How does a binder grip a surface where water-loving carboxylates lie among glycines and nonpolar side chains? Covering nonpolar surface pays, but burying a charge without a partner costs. That is the problem posed by the strands and loops of this bactofilin family protein from Lunatimonas. All structures and binding outcomes here are computed, and none comes from an assay.

The target: MWNSSKRSENTNNGMVITSFFAEGFKMIGDLESTCDIRVEGVIEGNISTTKKIVVGKTGQVIGNVKAANLCILGEFVGDAFVGELAKIESSGCVTGNLQSVSFHIEPGASVEATLKKISSERWEDISLEHLPYEVDKRSNSNLHLSVG

The starting nanobody, our first parent: QVQLQESGGGLVAAGGSLRLSCAASGNISGILVTGWYRQAPGKERELVASILIGGYTRYADSVKGRFTISRDNAKNTVYLAMASLKPEDTAVYYCAALLKKDYVSGYYRPENMKYWGQGTQVTVSS

Co-folded model of the target and the binder:
């Protein structure tokens, strides 16, 4: 006879609401959520959530992400906009641009990215449909846009 | 170093169809994105459509529903299927690519692409 208390705990309370994309899953498109997202498959496109994104060790994300928290154990290529903590684990591989309130990069992580500290207020204003062109202020792209 | 060769341009009546091809050669293993761009006389070069390595596509609003970008990985070729062509689609069409190592924000914008084909003329008669 199964332990009914374990079933109750797993189904009623303490359950983490997570959208899970298993290894072998491939999604091409844009994703919007209000829950945690864990990616062990492949996603190409824009991913937005008010919660946490985890790119697992077998996961690959190419595109732009907006999340309160981001944890990368697999591969990410693109622009990330993070409202609290961007964490790159030892196995993580990041290429592109990371903007976050705070960063934690483990020894061994592969990071070929520009990093920019932003405020949580700036993060709230970012839309993945209308991404800013602030990749490097030395390029004068942002100065041009602010004049025009 | 990547070389891109466009083909399939020409003269077509309004409402007609064309399919452009962009064959890639050289050091293609690192390509992140391939795109089609166009430049009409007196206008700036603009994005038409782009496709990321895994198949994510982006289209200019002016061509959504009429144009389709696709990729044949076996031939290292990216296609632009153009339907319901209008005189406003008349332009030189360019294929362009960007490598993963050269990623920048707004990668799909013409000023951020690193490798370009020579262009192919598309003329849509009224």
């Amino acid at each position: 006879m199964w332990n009914s208390s374990k079933r109750s705990e797993n189904t009623n309370n303490g359950m983490v609401i997570t959208s899970f994309f298993a290894e072998g899953f491939k999604m091409i498109g844009d994703l919007e959520s209000t829950c945690d997202i864990r990616v062990e498959g492949v996603i190409e496109g824009n991913i937005s959530t008010t919660k946490k994104i985890v790119v697992g060790k077998t996961g690959q994300v190419i595109g732009n992400v907006k999340a309160a928290n981001l944890c990368i154990l697999g591969e990410f290529v693109g622009d990330a906009f993070v409202g609290e903590l961007a964490k790159i684990e030892s196995s993580g591989c990041v290429t592109g641009n990371l903007q976050s309130v705070s960063f934690h990069i483990e020894p061994g992580a592969s990071v070929e990215a520009t990093l920019k500290k932003i405020s949580s207020e700036r993060w709230e204003d970012i839309s993945l449909e209308h991404l800013p062109y602030e990749v490097d202020k030395r390029s004068n792209s942002n100065l041009h846009l602010s004049v025009g | 170093q990547v070389q891109l060769q466009e083909s399939g341009g020409g003269l077509v009546a309004a409402g007609g169809s064309l399919r452009l091809s962009c064959a890639a050669s050289g050091n293609i293993s690192g390509i992140l994105v391939t795109g089609w761009y166009r430049q009409a006389p007196g206008k700036e070069r603009e994005l038409v459509a782009s496709i990321l390595i895994g198949g994510y596509t982006r289209y200019a609003d002016s061509v959504k529903g009429r144009f389709t970008i696709s990729r044949d990985n076996a031939k290292n070729t990216v296609y632009l299927a153009m339907a319901s062509l209008k005189p406003e689609d008349t332009a030189v069409y360019y294929c362009a690519a960007l490598l993963k190592k050269d990623y920048v924000s707004g990668y799909y914008r013409p000023e951020n692409m690193k490798y370009w084909g020579q262009g192919t003329q598309v003329t849509v008669s009224s």

Numbering is sequential along each chain, rather than by an antibody scheme. Each mutant is compared with its parent, the best design so far.

## Leucine at 103

What does p.Tyr103Leu do in CDR3? Predicted binding is reduced. The binder's tyrosine lies against target Val77, Gly78 and Gly96 and hydrogen-bonds to Asp79, backbone included. The mutant cannot be placed reliably, perhaps because leucine offers neither a flat ring nor a hydroxyl.

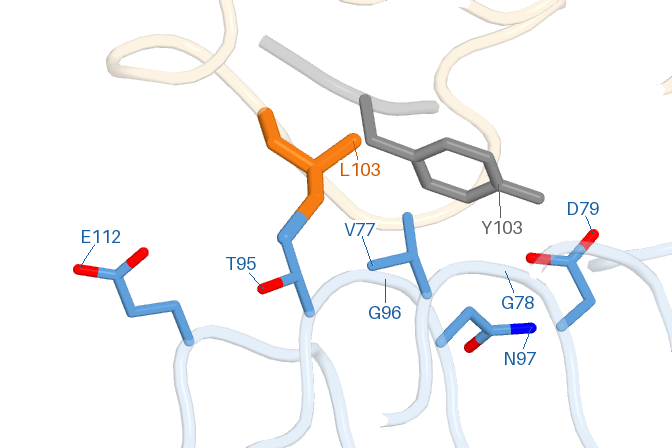
The p.Tyr103Leu change near target Val77, Gly78, Asp79 and Gly96, with the old side chain gray, the new orange and the target blue. Throughout, dashed lines are the polar contacts of just the one model drawn; the text goes by what most predictions agree on, which may be fewer bonds.

## An acid in CDR2

How does p.Gly54Glu fare? Predicted binding is essentially unchanged, and the parent stays. The pose shifts, and this residue's backbone hydrogen bond moves from target Glu44 to Gln60. The new acid sits against target Glu75, a like charge, and binder Lys100 loses its salt bridge there. Fresh contacts, including binder Tyr56 with target Val42, may compensate.

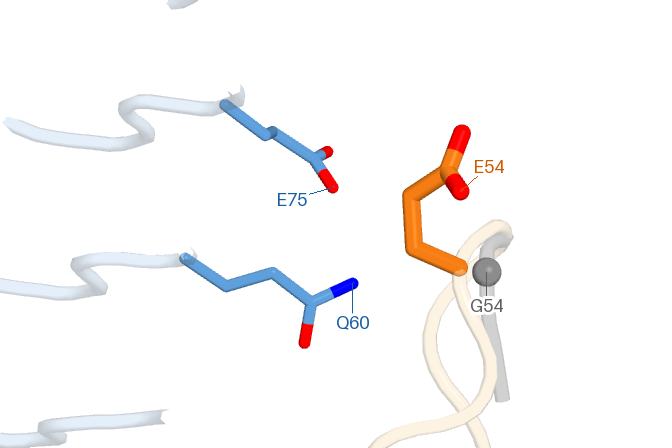
The p.Gly54Glu change beside target Gln60 and Glu75, with the parent overlaid on the new pose.

## Across CDR2 and CDR3

What comes of p.Gly54Ser/p.Tyr56His/p.Ser105Val/p.Arg109Phe? The combination reduces predicted binding and leaves no trustworthy pose. In the parent, Gly54 bonds to target Glu44, Tyr56 covers the patch around Gly29, Ser105 bonds to Asp79 and Arg109 rests on Tyr133. With all four altered, we cannot single out a cause.

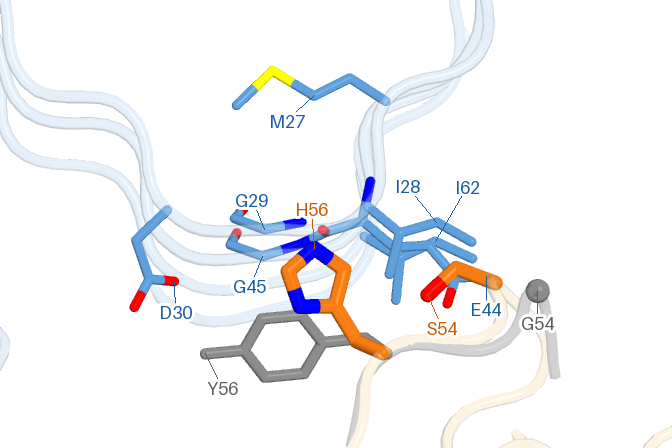
The p.Tyr56His and p.Gly54Ser changes on the parent's pose, near target Gly29, Asp30 and Glu44.

## Changes in all three loops

And p.Leu32Phe/p.Arg58Lys/p.Val104Thr/p.Arg109Tyr? Predicted binding is improved, making this the parent. In a shifted pose, CDR1's Phe32 reaches target Ile62 as well as Val77. Binder Lys58 bonds to the backbone of target Leu128, where arginine had no steady partner. Binder Thr104 gains a backbone bond to target Thr114 and touches His144, while binder Tyr109 meets Val135 instead of Tyr133.

Elsewhere, the backbone of binder Gly106 bonds to target Asp79, and binder Tyr108 settles on Leu131. The credit belongs to the set, and all four changes carry forward.

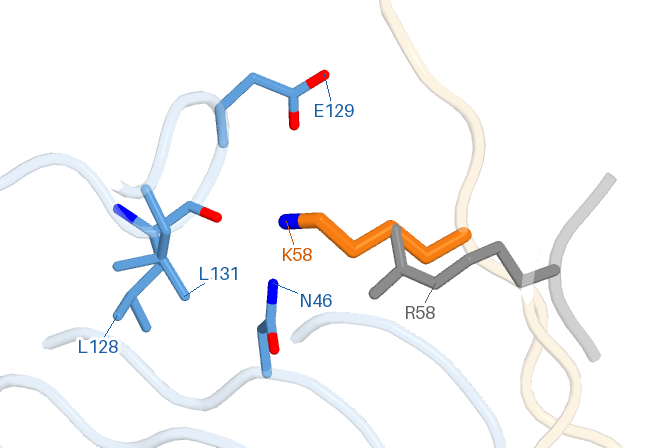
The p.Arg58Lys change near target Asn46, Leu128 and Leu131.

## Two tyrosines

What follows from p.Tyr56His/p.Tyr109Ile? Predicted binding stays about level, so neither is kept. Binder His56 preserves the hydrogen bonds to target Asp30 and Glu44 but loses Ile28 and Asn46. Binder Ile109 leans on target Tyr133 in place of Val135. A smaller polar ring seems able to do much of the work at 56, though the two effects could offset each other.

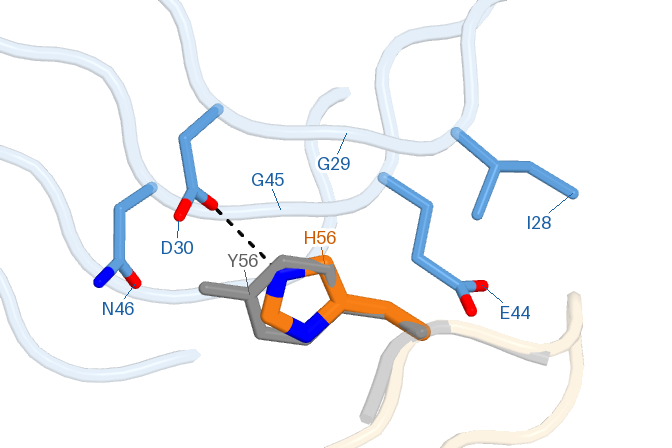
The p.Tyr56His change among target Ile28, Gly29, Asp30 and Glu44.

## Positions 58 and 106

Where does p.Lys58Arg/p.Gly106Tyr take us? Predicted binding is sharply reduced, with no dependable pose. Binder Lys58 had bonded to target Leu128, and the Gly106 backbone to Asp79. Since the starting design accommodates Arg58, suspicion falls on the tyrosine, which could crowd that close backbone approach, but it is not tested alone.

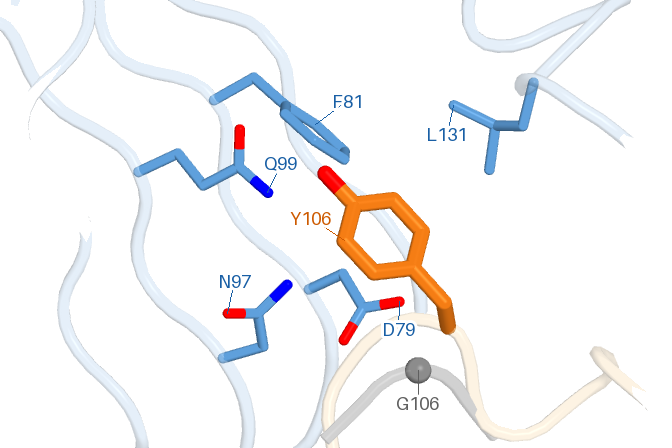
The p.Gly106Tyr change on the parent's pose, near target Asp79, Phe81 and Asn97.

## Valine at 58

What about p.Lys58Val, at the edge of CDR2? This improves predicted binding and gives us a new parent. The bond to target Leu128 disappears, and valine finds no steady partner. Binder Tyr109 gains target Tyr133, but binder Tyr103, Thr104 and Tyr108 each lose a contact. These contacts do not explain the gain; possibly a short, uncharged residue is easier to accommodate than lysine.

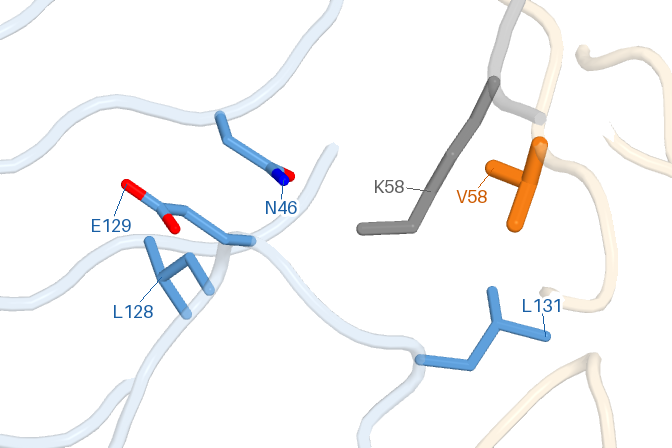
The p.Lys58Val change near target Asn46, Leu128 and Leu131.

## Positions 28 and 103

How does the binder take p.Ile28Thr/p.Tyr103Leu? Predicted binding is greatly reduced, and no clear pose emerges. The binder's Ile28, in CDR1, had no regular contact, whereas its Tyr103 covered target Gly78, Thr95 and Gly96 and bonded to Asp79. Losing the tyrosine is the likelier cause, given its effect alone.

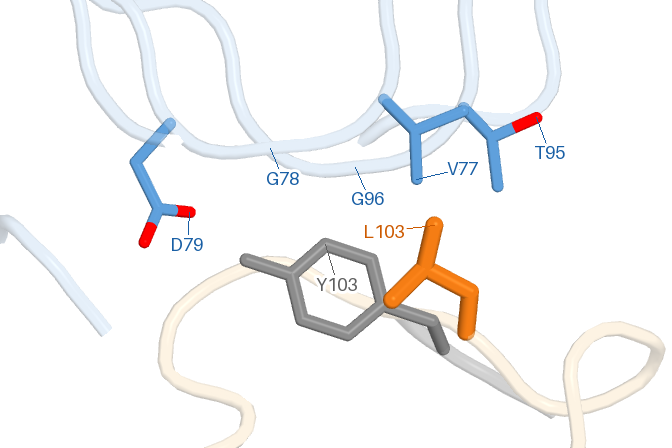
The p.Tyr103Leu change on the parent's pose, near target Gly78, Asp79 and Gly96.

## Positions 32 and 104

What if p.Phe32Leu/p.Thr104Val restores two starting residues? Predicted binding is improved, and this mutant becomes the parent. Binder Leu32 keeps target Val77 but gives up Ile62. Binder Val104, like the threonine, only grazes target Gly96, Asn97 and Thr114. The pose shifts, which may matter more, since these local contacts show no gain.

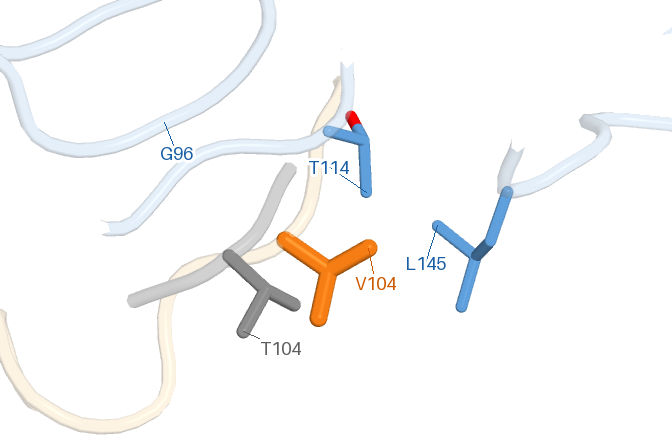
The p.Thr104Val change near target Gly96, Thr114 and Leu145.

## Arginine in CDR3

What is the effect of p.Tyr107Arg? Predicted binding is reduced by a wide margin. The binder's tyrosine only brushed target Asn64, whereas arginine hydrogen-bonds to it and lies on Gly63. But the pose moves, and binder Ser105 leaves target Asn97. The ring may help shape CDR3, a role that a new hydrogen bond would not replace.

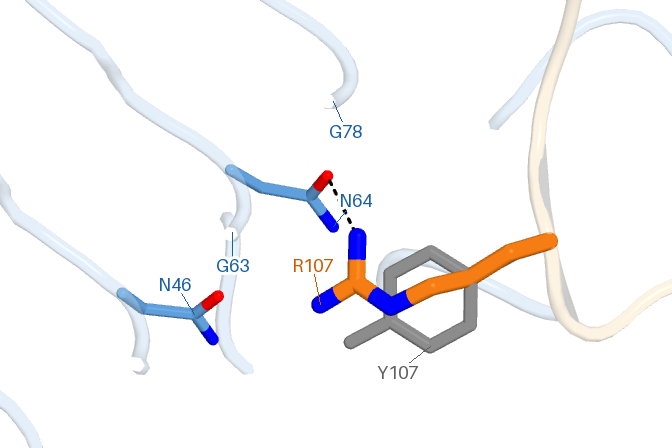
The p.Tyr107Arg change beside target Gly63 and Asn64.

## Three in CDR2, one in CDR3

What happens with p.Leu52Phe/p.Gly55Asn/p.Val58Phe/p.Tyr108Asp? Predicted binding is strongly reduced, and the placement becomes uncertain. Binder Leu52 and Gly55 had both met target Glu44, Val58 was free, and Tyr108 lay on target Leu131 and Pro132. Aspartate should suit that nonpolar pair poorly, but the added bulk in CDR2 could also be responsible.

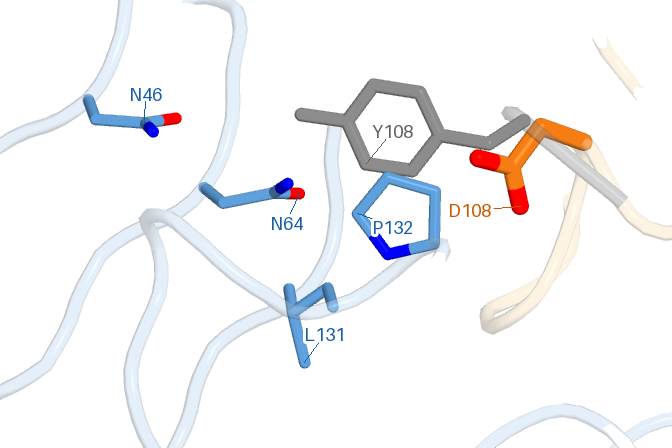
The p.Tyr108Asp change on the parent's pose, near target Leu131 and Pro132.

## Threonine at 104

What does p.Val104Thr do by itself? It greatly reduces predicted binding. The binder adopts a different pose, with threonine lacking even valine's light touch on target Gly96, Asn97 and Thr114. Such faint contacts hardly explain the loss. Earlier parents carried Thr104 alongside Phe32, so the cost of swapping a methyl for a hydroxyl seems to depend on context.

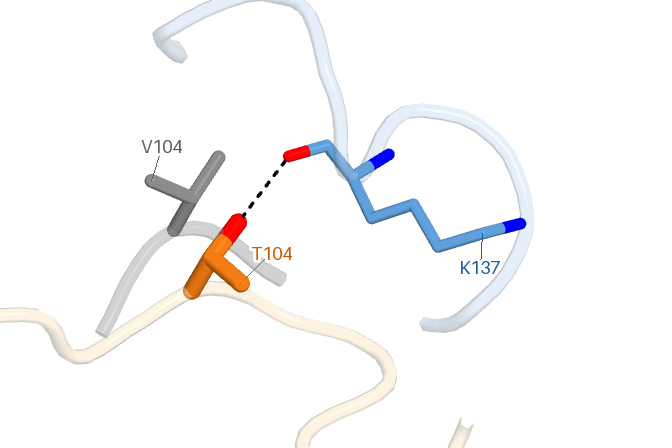
The p.Val104Thr change near target Lys137, with the parent overlaid on the new pose.

## Positions 58 and 104

And with lysine added, as p.Val58Lys/p.Val104Thr? Again, predicted binding is much reduced. Binder Lys58, unlike valine, forms a salt bridge with target Glu44, but in a different pose, where Thr104 has no steady contact. An attractive charge pair does not rescue this mutant.

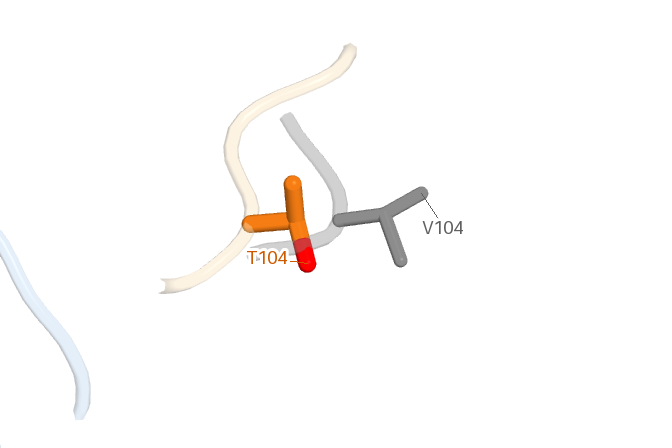
The p.Val104Thr change, with the parent overlaid on the new pose and no target residue close enough to draw.

## Positions 58 and 103

How does p.Val58Lys/p.Tyr103Leu compare? Predicted binding is heavily reduced, with no credible pose. Binder Val58 had no steady contact to lose, but Tyr103 had its bond to target Asp79 and its seat on Val77, Gly78, Thr95 and Gly96. Both changes may contribute, as each replacement is also the less favored residue in a single-change comparison.

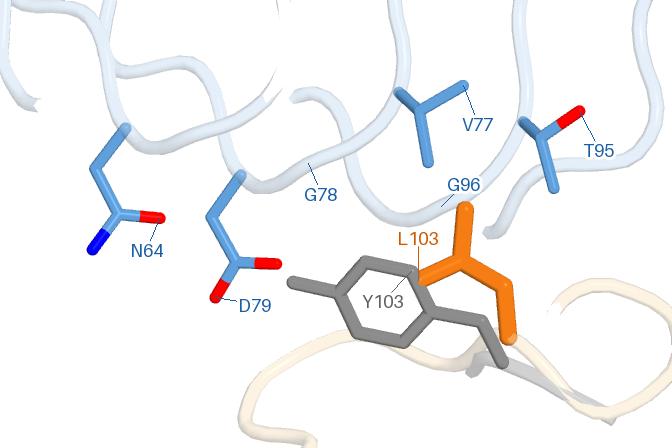
The p.Tyr103Leu change on the parent's pose, near target Val77, Asp79 and Thr95.

## One in CDR2, three in CDR3

What do we get from p.Leu52Trp/p.Tyr107Ile/p.Tyr109Asn/p.Asn112Phe? Predicted binding is severely reduced, and the binder finds no convincing position. Its Tyr109 had bonded to the backbone of target Leu131 and touched Leu143, a span that asparagine probably cannot match. Binder Leu52 rested on target Glu44, while Tyr107 and Asn112 made little or no contact. Their effects cannot be separated.

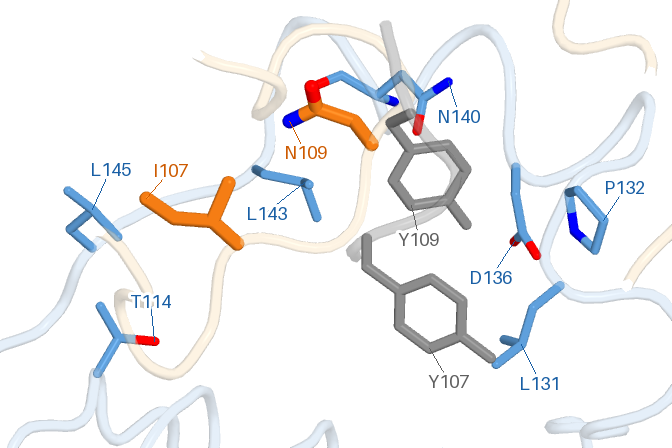
The p.Tyr109Asn and p.Tyr107Ile changes on the parent's pose, near target Leu131, Pro132 and Leu143.

## Phenylalanine at 32

What does p.Leu32Phe do alone? Predicted binding is reduced. The ring adds target Ile62 to Val77, and binder Tyr103 gains a bond to the Asp79 backbone, but binder Gly106 loses its bond to that aspartate. The larger residue may nudge CDR3 off its footing here, although it belonged to an improved combination earlier.

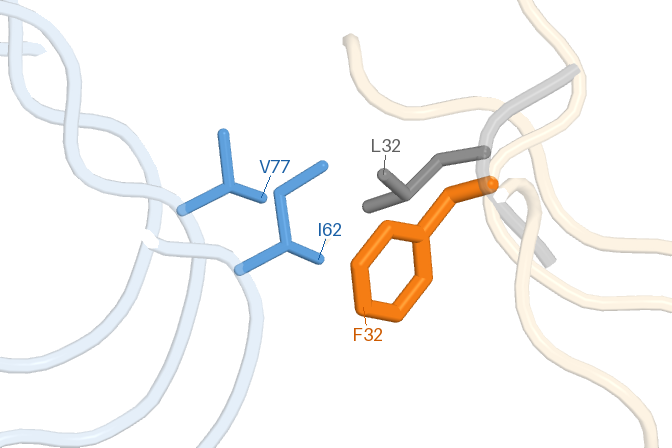
The p.Leu32Phe change beside target Ile62 and Val77.

## What does this target want?

The best design overall comes from p.Phe32Leu/p.Thr104Val and differs from the start only by p.Arg58Val/p.Arg109Tyr. Its predicted binding is greatly improved, with moderate confidence in the modelled interface.

Its sequence: QVQLQESGGGLVAAGGSLRLSCAASGNISGILVTGWYRQAPGKERELVASILIGGYTVYADSVKGRFTISRDNAKNTVYLAMASLKPEDTAVYYCAALLKKDYVSGYYYPENMKYWGQGTQVTVSS

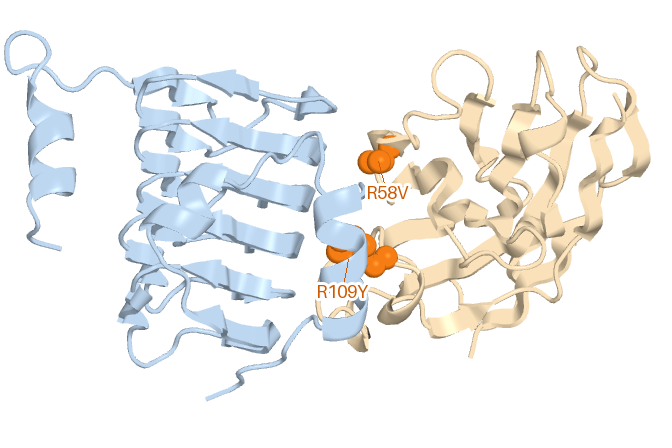
The final complex, target pale blue and binder pale orange, with side chains that differ from the start as orange spheres.

The predictions favor polar rings that cover the target's glycines and hydrogen-bond to neighboring acids: binder Tyr103 at target Asp79, and Tyr56, or possibly histidine, at Asp30. Binder Gly54 and Gly55 offer backbone bonds to target Glu44, as Gly106 does to Asp79, while binder Lys100 pairs with target Glu75. Binder Tyr108 and Tyr109 cover the target loop around Leu131, though neither is tested alone.

Elsewhere on the binder, the predictions favor modest nonpolar side chains, Leu32 against target Val77 and valines at 58 and 104, along with tyrosine at 107. They argue against leucine at 103, arginine at 107 and, in this setting, lysine at 58, threonine at 104 or phenylalanine at 32. An extra contact is not reason enough for a change, especially when the pose moves to make it.